# Designing a minibinder against the sheet edge of a sensor histidine kinase

An aspartate projects from a helix of the target, offering a negative charge beside the edge of a largely nonpolar β-sheet. The target was a sensor histidine kinase from Actinomycetaceae, possibly a single domain of it, and the binder had 85 residues.

Target sequence: MSPQPVTHDIDSLVSRVKESGYNIAFIQLGSIHSLPAGIGNVLYRICQESVTNAMKHGGPQISIVIKLEWHETEVTLSVIDNGRGASVPNDGKGNGIIGMTERAALFGGTLDAGARPGGGFIVRATIPYDRKP

Starting binder sequence: MDVEIRIYPDGTRFVIKRETLKEYTVEVNGGSLILKKKGNGKSLTLSPSFLALLIEMLEDDEDDPDIRSFVKKMRKAAEELRKKQ

The predicted pose of the binder on its target:
């Protein structure tokens, strides 16, 4: 059972992607906890865009791994694929990365995206939050 | 620290949690990579490229000894398969 809607939403996304014939995994590390309003939605939107771009531009038979790391004062989302390498999202490639970066920045977060050495693409977003008990 | 790994091979979730992480093995069988839990018949076939991607994603977390052990098992199986080819 997950206390966060973002985990449920990513799980649903992953199930749909698997039905389309892709190998996909979702990893969560750390102590899952509530997020301030809006941060879960931003993470989900970045995840959705990243996975969609991998499917559109990674080529056939790719694999995708999503990781969500839960820390005390930040959460990090990573999405990697093993596709065609240095591809950049084609349908508004600058707009897609710019949009994801702006979404992360709305909450003081950062986003890095790029080709992986040896093939495929990575998106990594870290969103801080000031959560004190 | 909690650990949860969900892998979706056939429309059902294959879920690994920290408390059972040590019970999983990765084996080479007939040119395939097989992830399975000791004592139950359920297993999952992984492609070499998918296993490599899982290894890469988890390498940054090897300060956790349970993750380190799991990554070591995955690496060993990948090397064994490469030797047979």
């Amino acid at each position: 059972m997950s206390p966060q809607p973002v985990t449920h939403d990513i799980d649903s996304l992953v199930s749909r992607v698997k039905e389309s014939g892709y190998n996909i995994a979702f990893i969560q590390l750390g102590s899952i906890h509530s997020l301030p309003a809006g941060i879960g939605n931003v993470l989900y939107r970045i995840c959705q865009e990243s996975v969609t771009n991998a499917m559109k531009h990674g080529g056939p038979q790719i694999s995708i791994v999503i990781k969500l790391e839960w820390h005390e004062t930040e959460v990090t989302l990573s999405v990697i694929d093993n596709g065609r390498g240095a591809s950049v999202p084609n349908d508004g490639k600058g707009n897609g990365i710019i949009g994801m970066t702006e979404r992360a920045a709305l909450f003081g977060g950062t986003l890095d995206a790029g080709a992986r050495p040896g093939g495929g693409f990575i998106v990594r977003a870290t969103i801080p939050y000031d959560r004190k008990p | 620290m909690d650990v949860e790994i969900r892998i979706y091979p056939d429309g059902t979730r294959f879920v690994i949690k920290r408390e059972t992480l040590k019970e999983y093995t990765v084996e080479v069988n007939g040119g395939s990579l097989i992830l399975k839990k000791k004592g139950n018949g359920k297993s999952l076939t992984l492609s070499p490229s998918f296993l490599a991607l899982l290894i890469e994603m988890l390498e940054d977390d090897e300060d956790d000894p349970d993750i380190r052990s799991f990554v070591k098992k995955m690496r060993k199986a990948a090397e064994e398969l490469r030797k047979k080819q």

All structures and outcomes described here were computed, and none was tested experimentally.

In the starting design, the binder's first strand paired through its backbone with target I24, F26 and Q28, next to that aspartate, D11. The binder's first helix lay across the sheet, over target A25, I27, V65 and I80. Each step mutated the best design so far and was compared with it.

## The N-terminus and the first helix

Step 1 combined M1W, D2T and F50W. Binder M1 and D2 met target G30, while F50, on the first helix, rested against target N23, I24, A25 and S63. The modelled interface deteriorated sharply. W1 and T2 still reached G30, and T2 added target I32, but W50 lost A25. The larger ring may have fitted poorly, although its effect was not isolated.

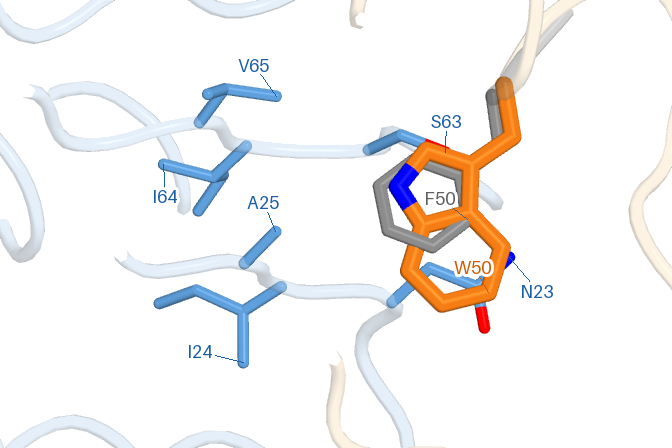
Binder F50W near target N23, I24, A25 and S63, with the old side chain in gray, the new one in orange and target residues in blue. Here and below, any dashes link polar atoms that lie close in one sampled model; the text goes by what most predictions agree on, which may be fewer bonds.

Step 2 introduced D2N, E4R and L53Q. Binder D2 and E4 were hydrogen-bonded to target G30 and Q28, respectively, and L53 covered target S63, I64, V65, I80, D81 and N82. This variant was predicted to bind better and became the best design so far. N2 and R4 kept the backbone pairing, R4 formed a salt bridge with target D11, and Q53 hydrogen-bonded to target N82 and the S63 backbone. Replacing an acid near D11 with a base plausibly helped, as may the amide at the sheet's polar rim.

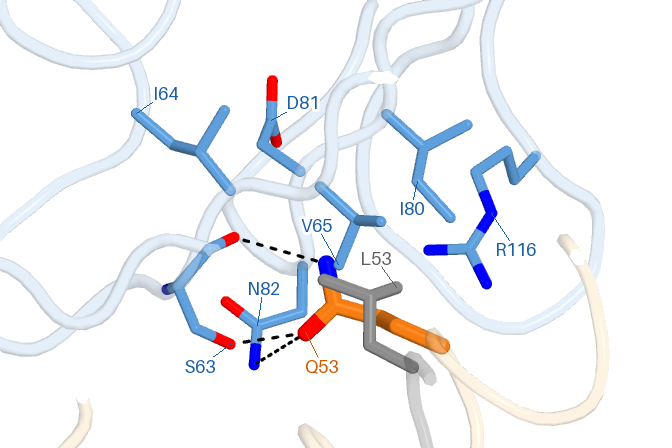
Binder L53Q among target S63, V65, I80 and N82.

## The paired strand and the sheet face

Step 3 made N2P, Y8V and F50Y. Binder N2 paired with target G30, Y8 lay against target V14, K18 and I24, and F50 spanned target N23 to A25, S63 and V65. By the model, the variant was far less likely to bind, and it could not be placed reliably. Proline lacks the backbone NH used in pairing, but any of the mutations could have been responsible.

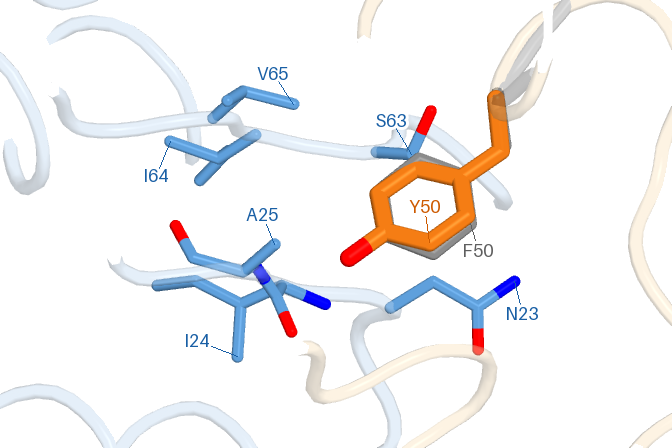
Binder F50Y, laid onto the earlier design's pose, near target N23, I24, A25 and V65.

Step 4 tested Y8V alone, replacing the ring that lay between target V14, K18 and I24. Computed binding fell steeply. V8 touched the same residues and kept the backbone bond to I24, so the contacts did not explain the loss. A short side chain may simply have covered less of this surface.

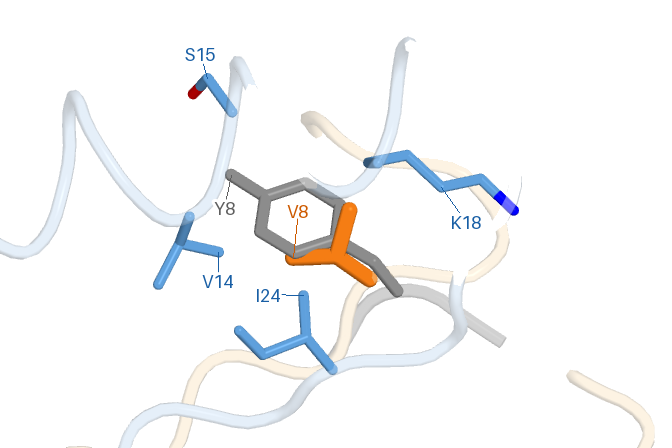
Binder Y8V beside target V14, S15, K18 and I24.

Step 5 brought together R6E, M57F and L58V. Binder R6 formed a salt bridge with target D11, M57 stretched over target V65, I66, K67, S78 and I80, and L58 touched target I27. The set was predicted to impair binding severely, and no dependable arrangement emerged. An acid facing D11 would be repelled, and the helix mutations may also have spoiled the fit to the sheet.

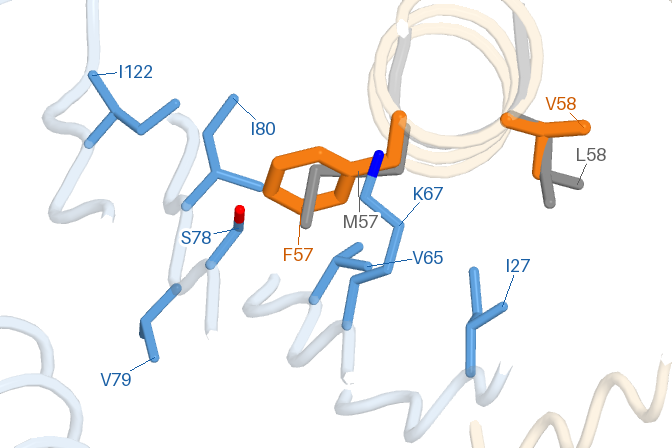
Binder M57F and L58V over target I27, V65, K67, S78 and I80.

In step 6, F50Y alone added a hydroxyl to the ring that contacted target N23, I24, A25, S63 and V65. Predicted binding was much worse, and the binder's position was uncertain. A hydroxyl is costly to bury unless it finds a partner, which it may not have done in this sequence.

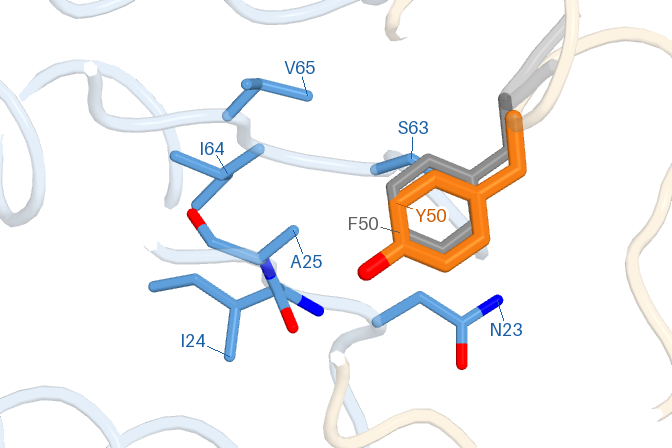
Binder F50Y near target N23, I24, A25, S63 and V65.

Step 7, M57W, replaced the methionine lying across target V65, I66, K67, S78 and I80. The variant was much less likely to bind, by the model, which found no convincing placement. The rigid indole was probably too bulky for a space that a flexible chain could follow.

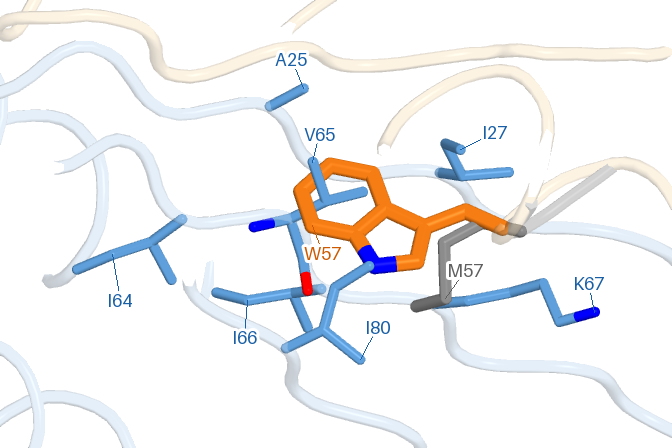
Binder M57W, laid onto the earlier design's pose, near target I27, V65, K67 and I80.

## The strand end and outlying positions

Step 8 made P9A at the end of the binder's first strand, where proline only grazed target N23. The modelled interface improved, and the mutation was carried forward. A9 sat more closely against N23, perhaps because removing the proline ring let the backbone relax.

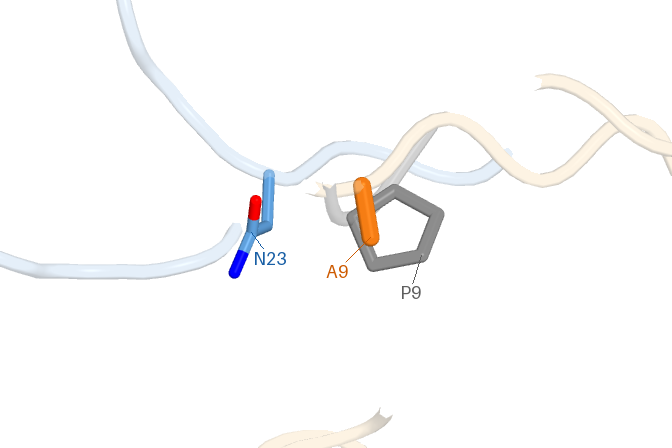
Binder P9A next to target N23.

Step 9, K73M, altered a residue in the binder's second helix that had no lasting contact with the target. Computed binding was essentially unchanged, and the mutation was not kept. M73 also stayed clear of the target, consistent with the lack of effect.

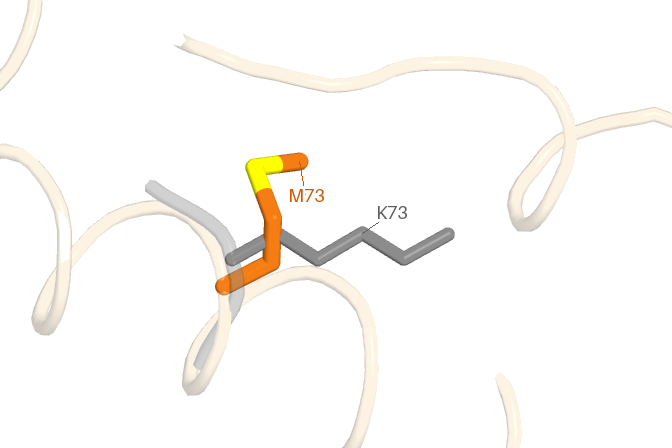
Binder K73M, with no target residue close enough to be drawn.

## The sheet face and its polar rim

Step 10 combined I7F, M57Q and D61A. Binder I7 brushed target I24 and A25, M57 covered target V65, K67, S78 and I80, and D61 touched target L29 and formed a salt bridge with K67. Predicted binding dropped markedly. F7 contacted A25 and Q57 hydrogen-bonded to K67, but Q57 no longer reached S78, and the salt bridges from binder positions 61 and 4 disappeared. Lost charge pairing and a polar group over nonpolar residues may both have contributed.

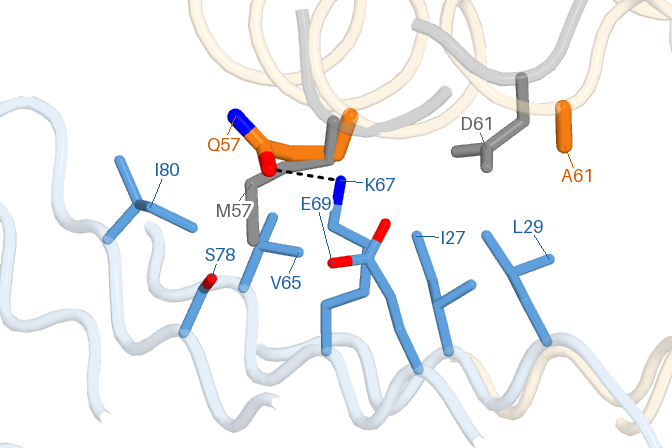
Binder M57Q and D61A near target L29, V65, K67 and I80.

Step 11 introduced A9S, E27Y and Q53L. Binder A9 touched target N23, binder E27 had no steady partner, and Q53 hydrogen-bonded to target S63 and N82. The variant was predicted to bind about as well, so the best design so far stood. S9 scarcely met N23, Y27 stayed away from the target, and L53 exchanged the hydrogen bonds for close contact that included target D81. Those bonds therefore appeared dispensable.

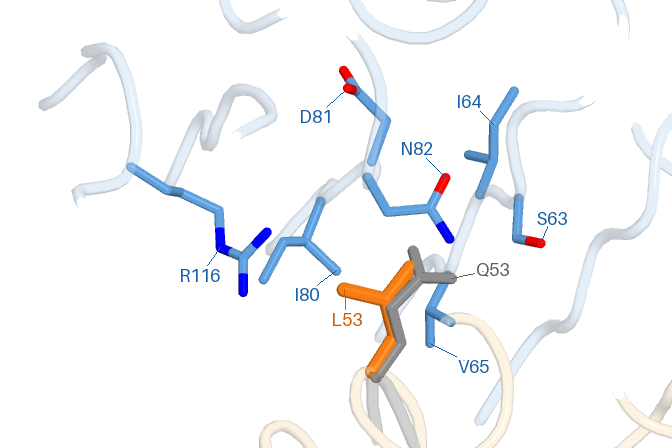
Binder Q53L among target S63, V65, I80, D81 and N82.

Step 12 made I5S, Y8H and D61W. Binder I5 rested on target I27, Y8 on target K18 and I24, and D61 paired with target K67. The modelled interface deteriorated greatly, leaving no trustworthy binding geometry. The mutations reduced nonpolar surface along the strand and removed a charge partner, but their effects could not be separated.

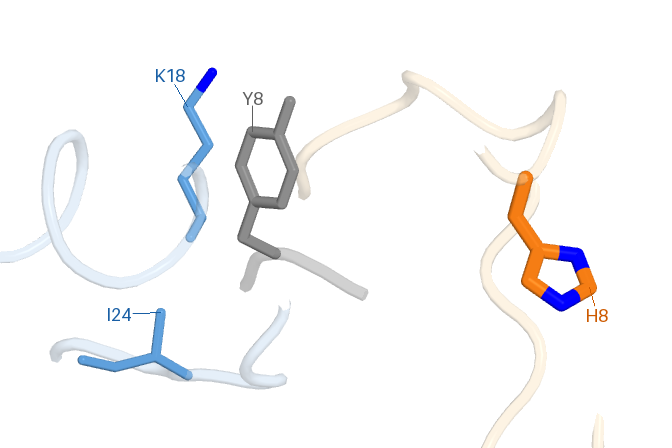
Binder Y8H, laid onto the earlier design's pose, beside target K18 and I24.

Step 13, Q53F, replaced the amide that bonded to target S63 and N82 and lay over V65 and I80. Computed binding went down. F53 spread onto target I64 and D81, while binder A9, L54 and M57 lost touch with target N23, V65 and S78, respectively. Since leucine had been tolerated, the ring's bulk was a likelier cause than the missing hydrogen bonds.

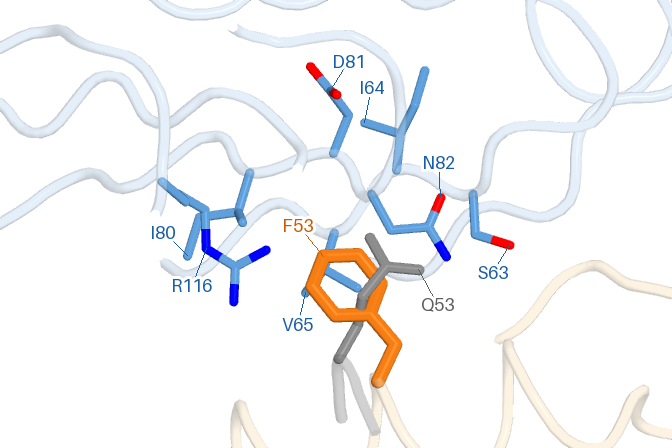
Binder Q53F among target S63, I64, V65, I80, D81 and N82.

Step 14 combined F50H, Q53L and I55V. Binder F50 covered target N23 to A25, S63 and V65, Q53 bonded to target S63 and N82, and I55 made no regular target contact. The combination was predicted to impair binding. H50 lost A25 and V65, L53 sat as in step 11, and V55 remained outside the interface. The smaller, more polar ring at position 50 was the likeliest cause, though it was not tested alone.

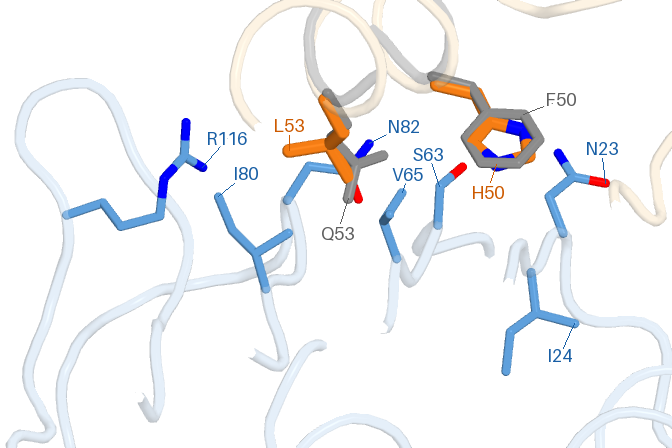
Binder Q53L and F50H near target N23, S63, V65, I80 and N82.

Step 15 introduced F50L, Q53H and I67F. Binder F50 and Q53 flanked target S63 and V65, and binder I67, in the second helix, touched target L29. The variant was predicted to bind far worse. L50 retained only N23 and S63, H53 made no hydrogen bonds to the target, and F67 left L29. The binder shifted, breaking the N2 bond to target G30 and the R4 salt bridge to target D11. Weaker anchoring of the helices may have allowed the movement.

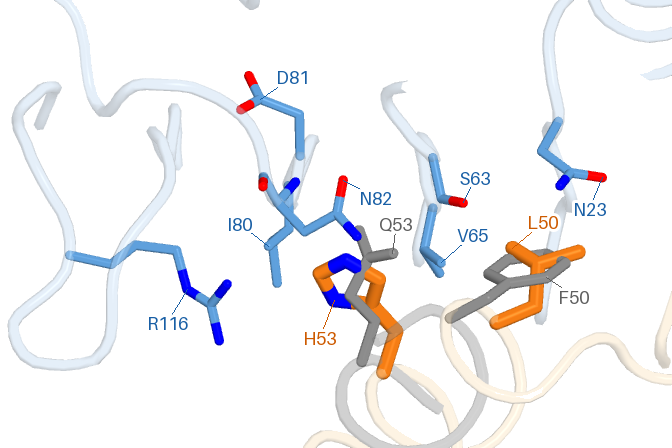
Binder Q53H and F50L near target N23, S63, V65, I80 and N82.

## Around the edge strand and the start of the first helix

Step 16 made I5L, R13E and F50Y. Binder I5 lay against target I27, R13 on the second strand had no persistent target contact by this stage, and F50 covered target N23 to A25, S63 and V65. Computed binding went up, and all three mutations were carried forward. L5 stayed on I27, E13 formed a salt bridge with target K18, and Y50 hydrogen-bonded to the I24 backbone. Because F50Y alone had been strongly unfavorable, the tyrosine apparently depended on its companions, which may have settled the binder so that the hydroxyl found a partner.

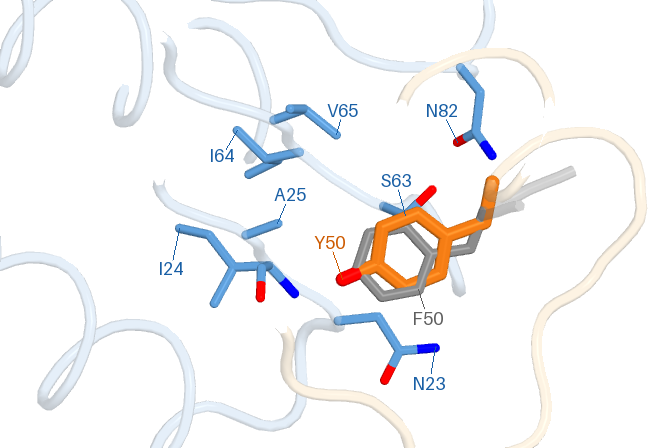
Binder F50Y near target N23, I24, A25, S63 and V65.

Step 17, S49T, added a methyl group to the binder serine that touched and hydrogen-bonded to target N82. The modelled interface neither improved nor deteriorated appreciably, and serine was retained. T49 made the same contacts, suggesting that either small hydroxyl side chain served.

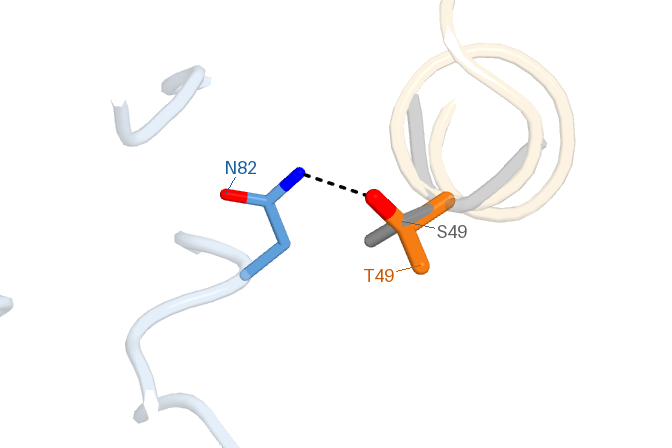
Binder S49T next to target N82.

## The complete interface

The best design overall came from step 16 and carried D2N, E4R, I5L, P9A, R13E, F50Y and L53Q. It was predicted to bind far better than the starting design, with a confidently modelled interface.

Final binder sequence: MNVRLRIYADGTEFVIKRETLKEYTVEVNGGSLILKKKGNGKSLTLSPSYLAQLIEMLEDDEDDPDIRSFVKKMRKAAEELRKKQ

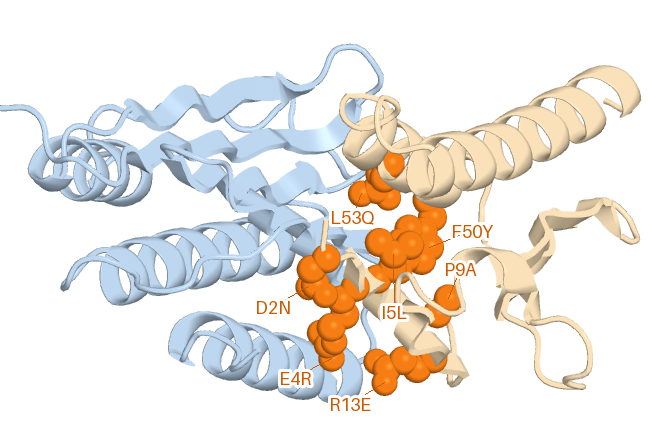
The whole final complex, with the target in pale blue, the binder in pale orange and side chains that differ from the start as orange spheres.

The predictions favored a binder strand paired with target I24, F26, Q28 and G30. Along it, they favored a nonpolar side chain at binder position 5 against target I27, tyrosine over valine at 8, and alanine over proline at 9. The preferred charges were complementary, with arginines at binder 4 and 6 facing target D11, glutamate at 13 facing target K18, and aspartate at 61 facing target K67. These charges were only ever changed alongside other mutations.

On the sheet face, the predictions favored flexible methionine at binder 57, glutamine or leucine at 53, and serine or threonine at 49. Position 50 suited a six-membered aromatic ring reaching target A25 and V65, with tyrosine favored only alongside I5L and R13E. The clearest mutations to avoid were tryptophan at 57, phenylalanine at 53, valine at 8, and tyrosine at 50 on its own.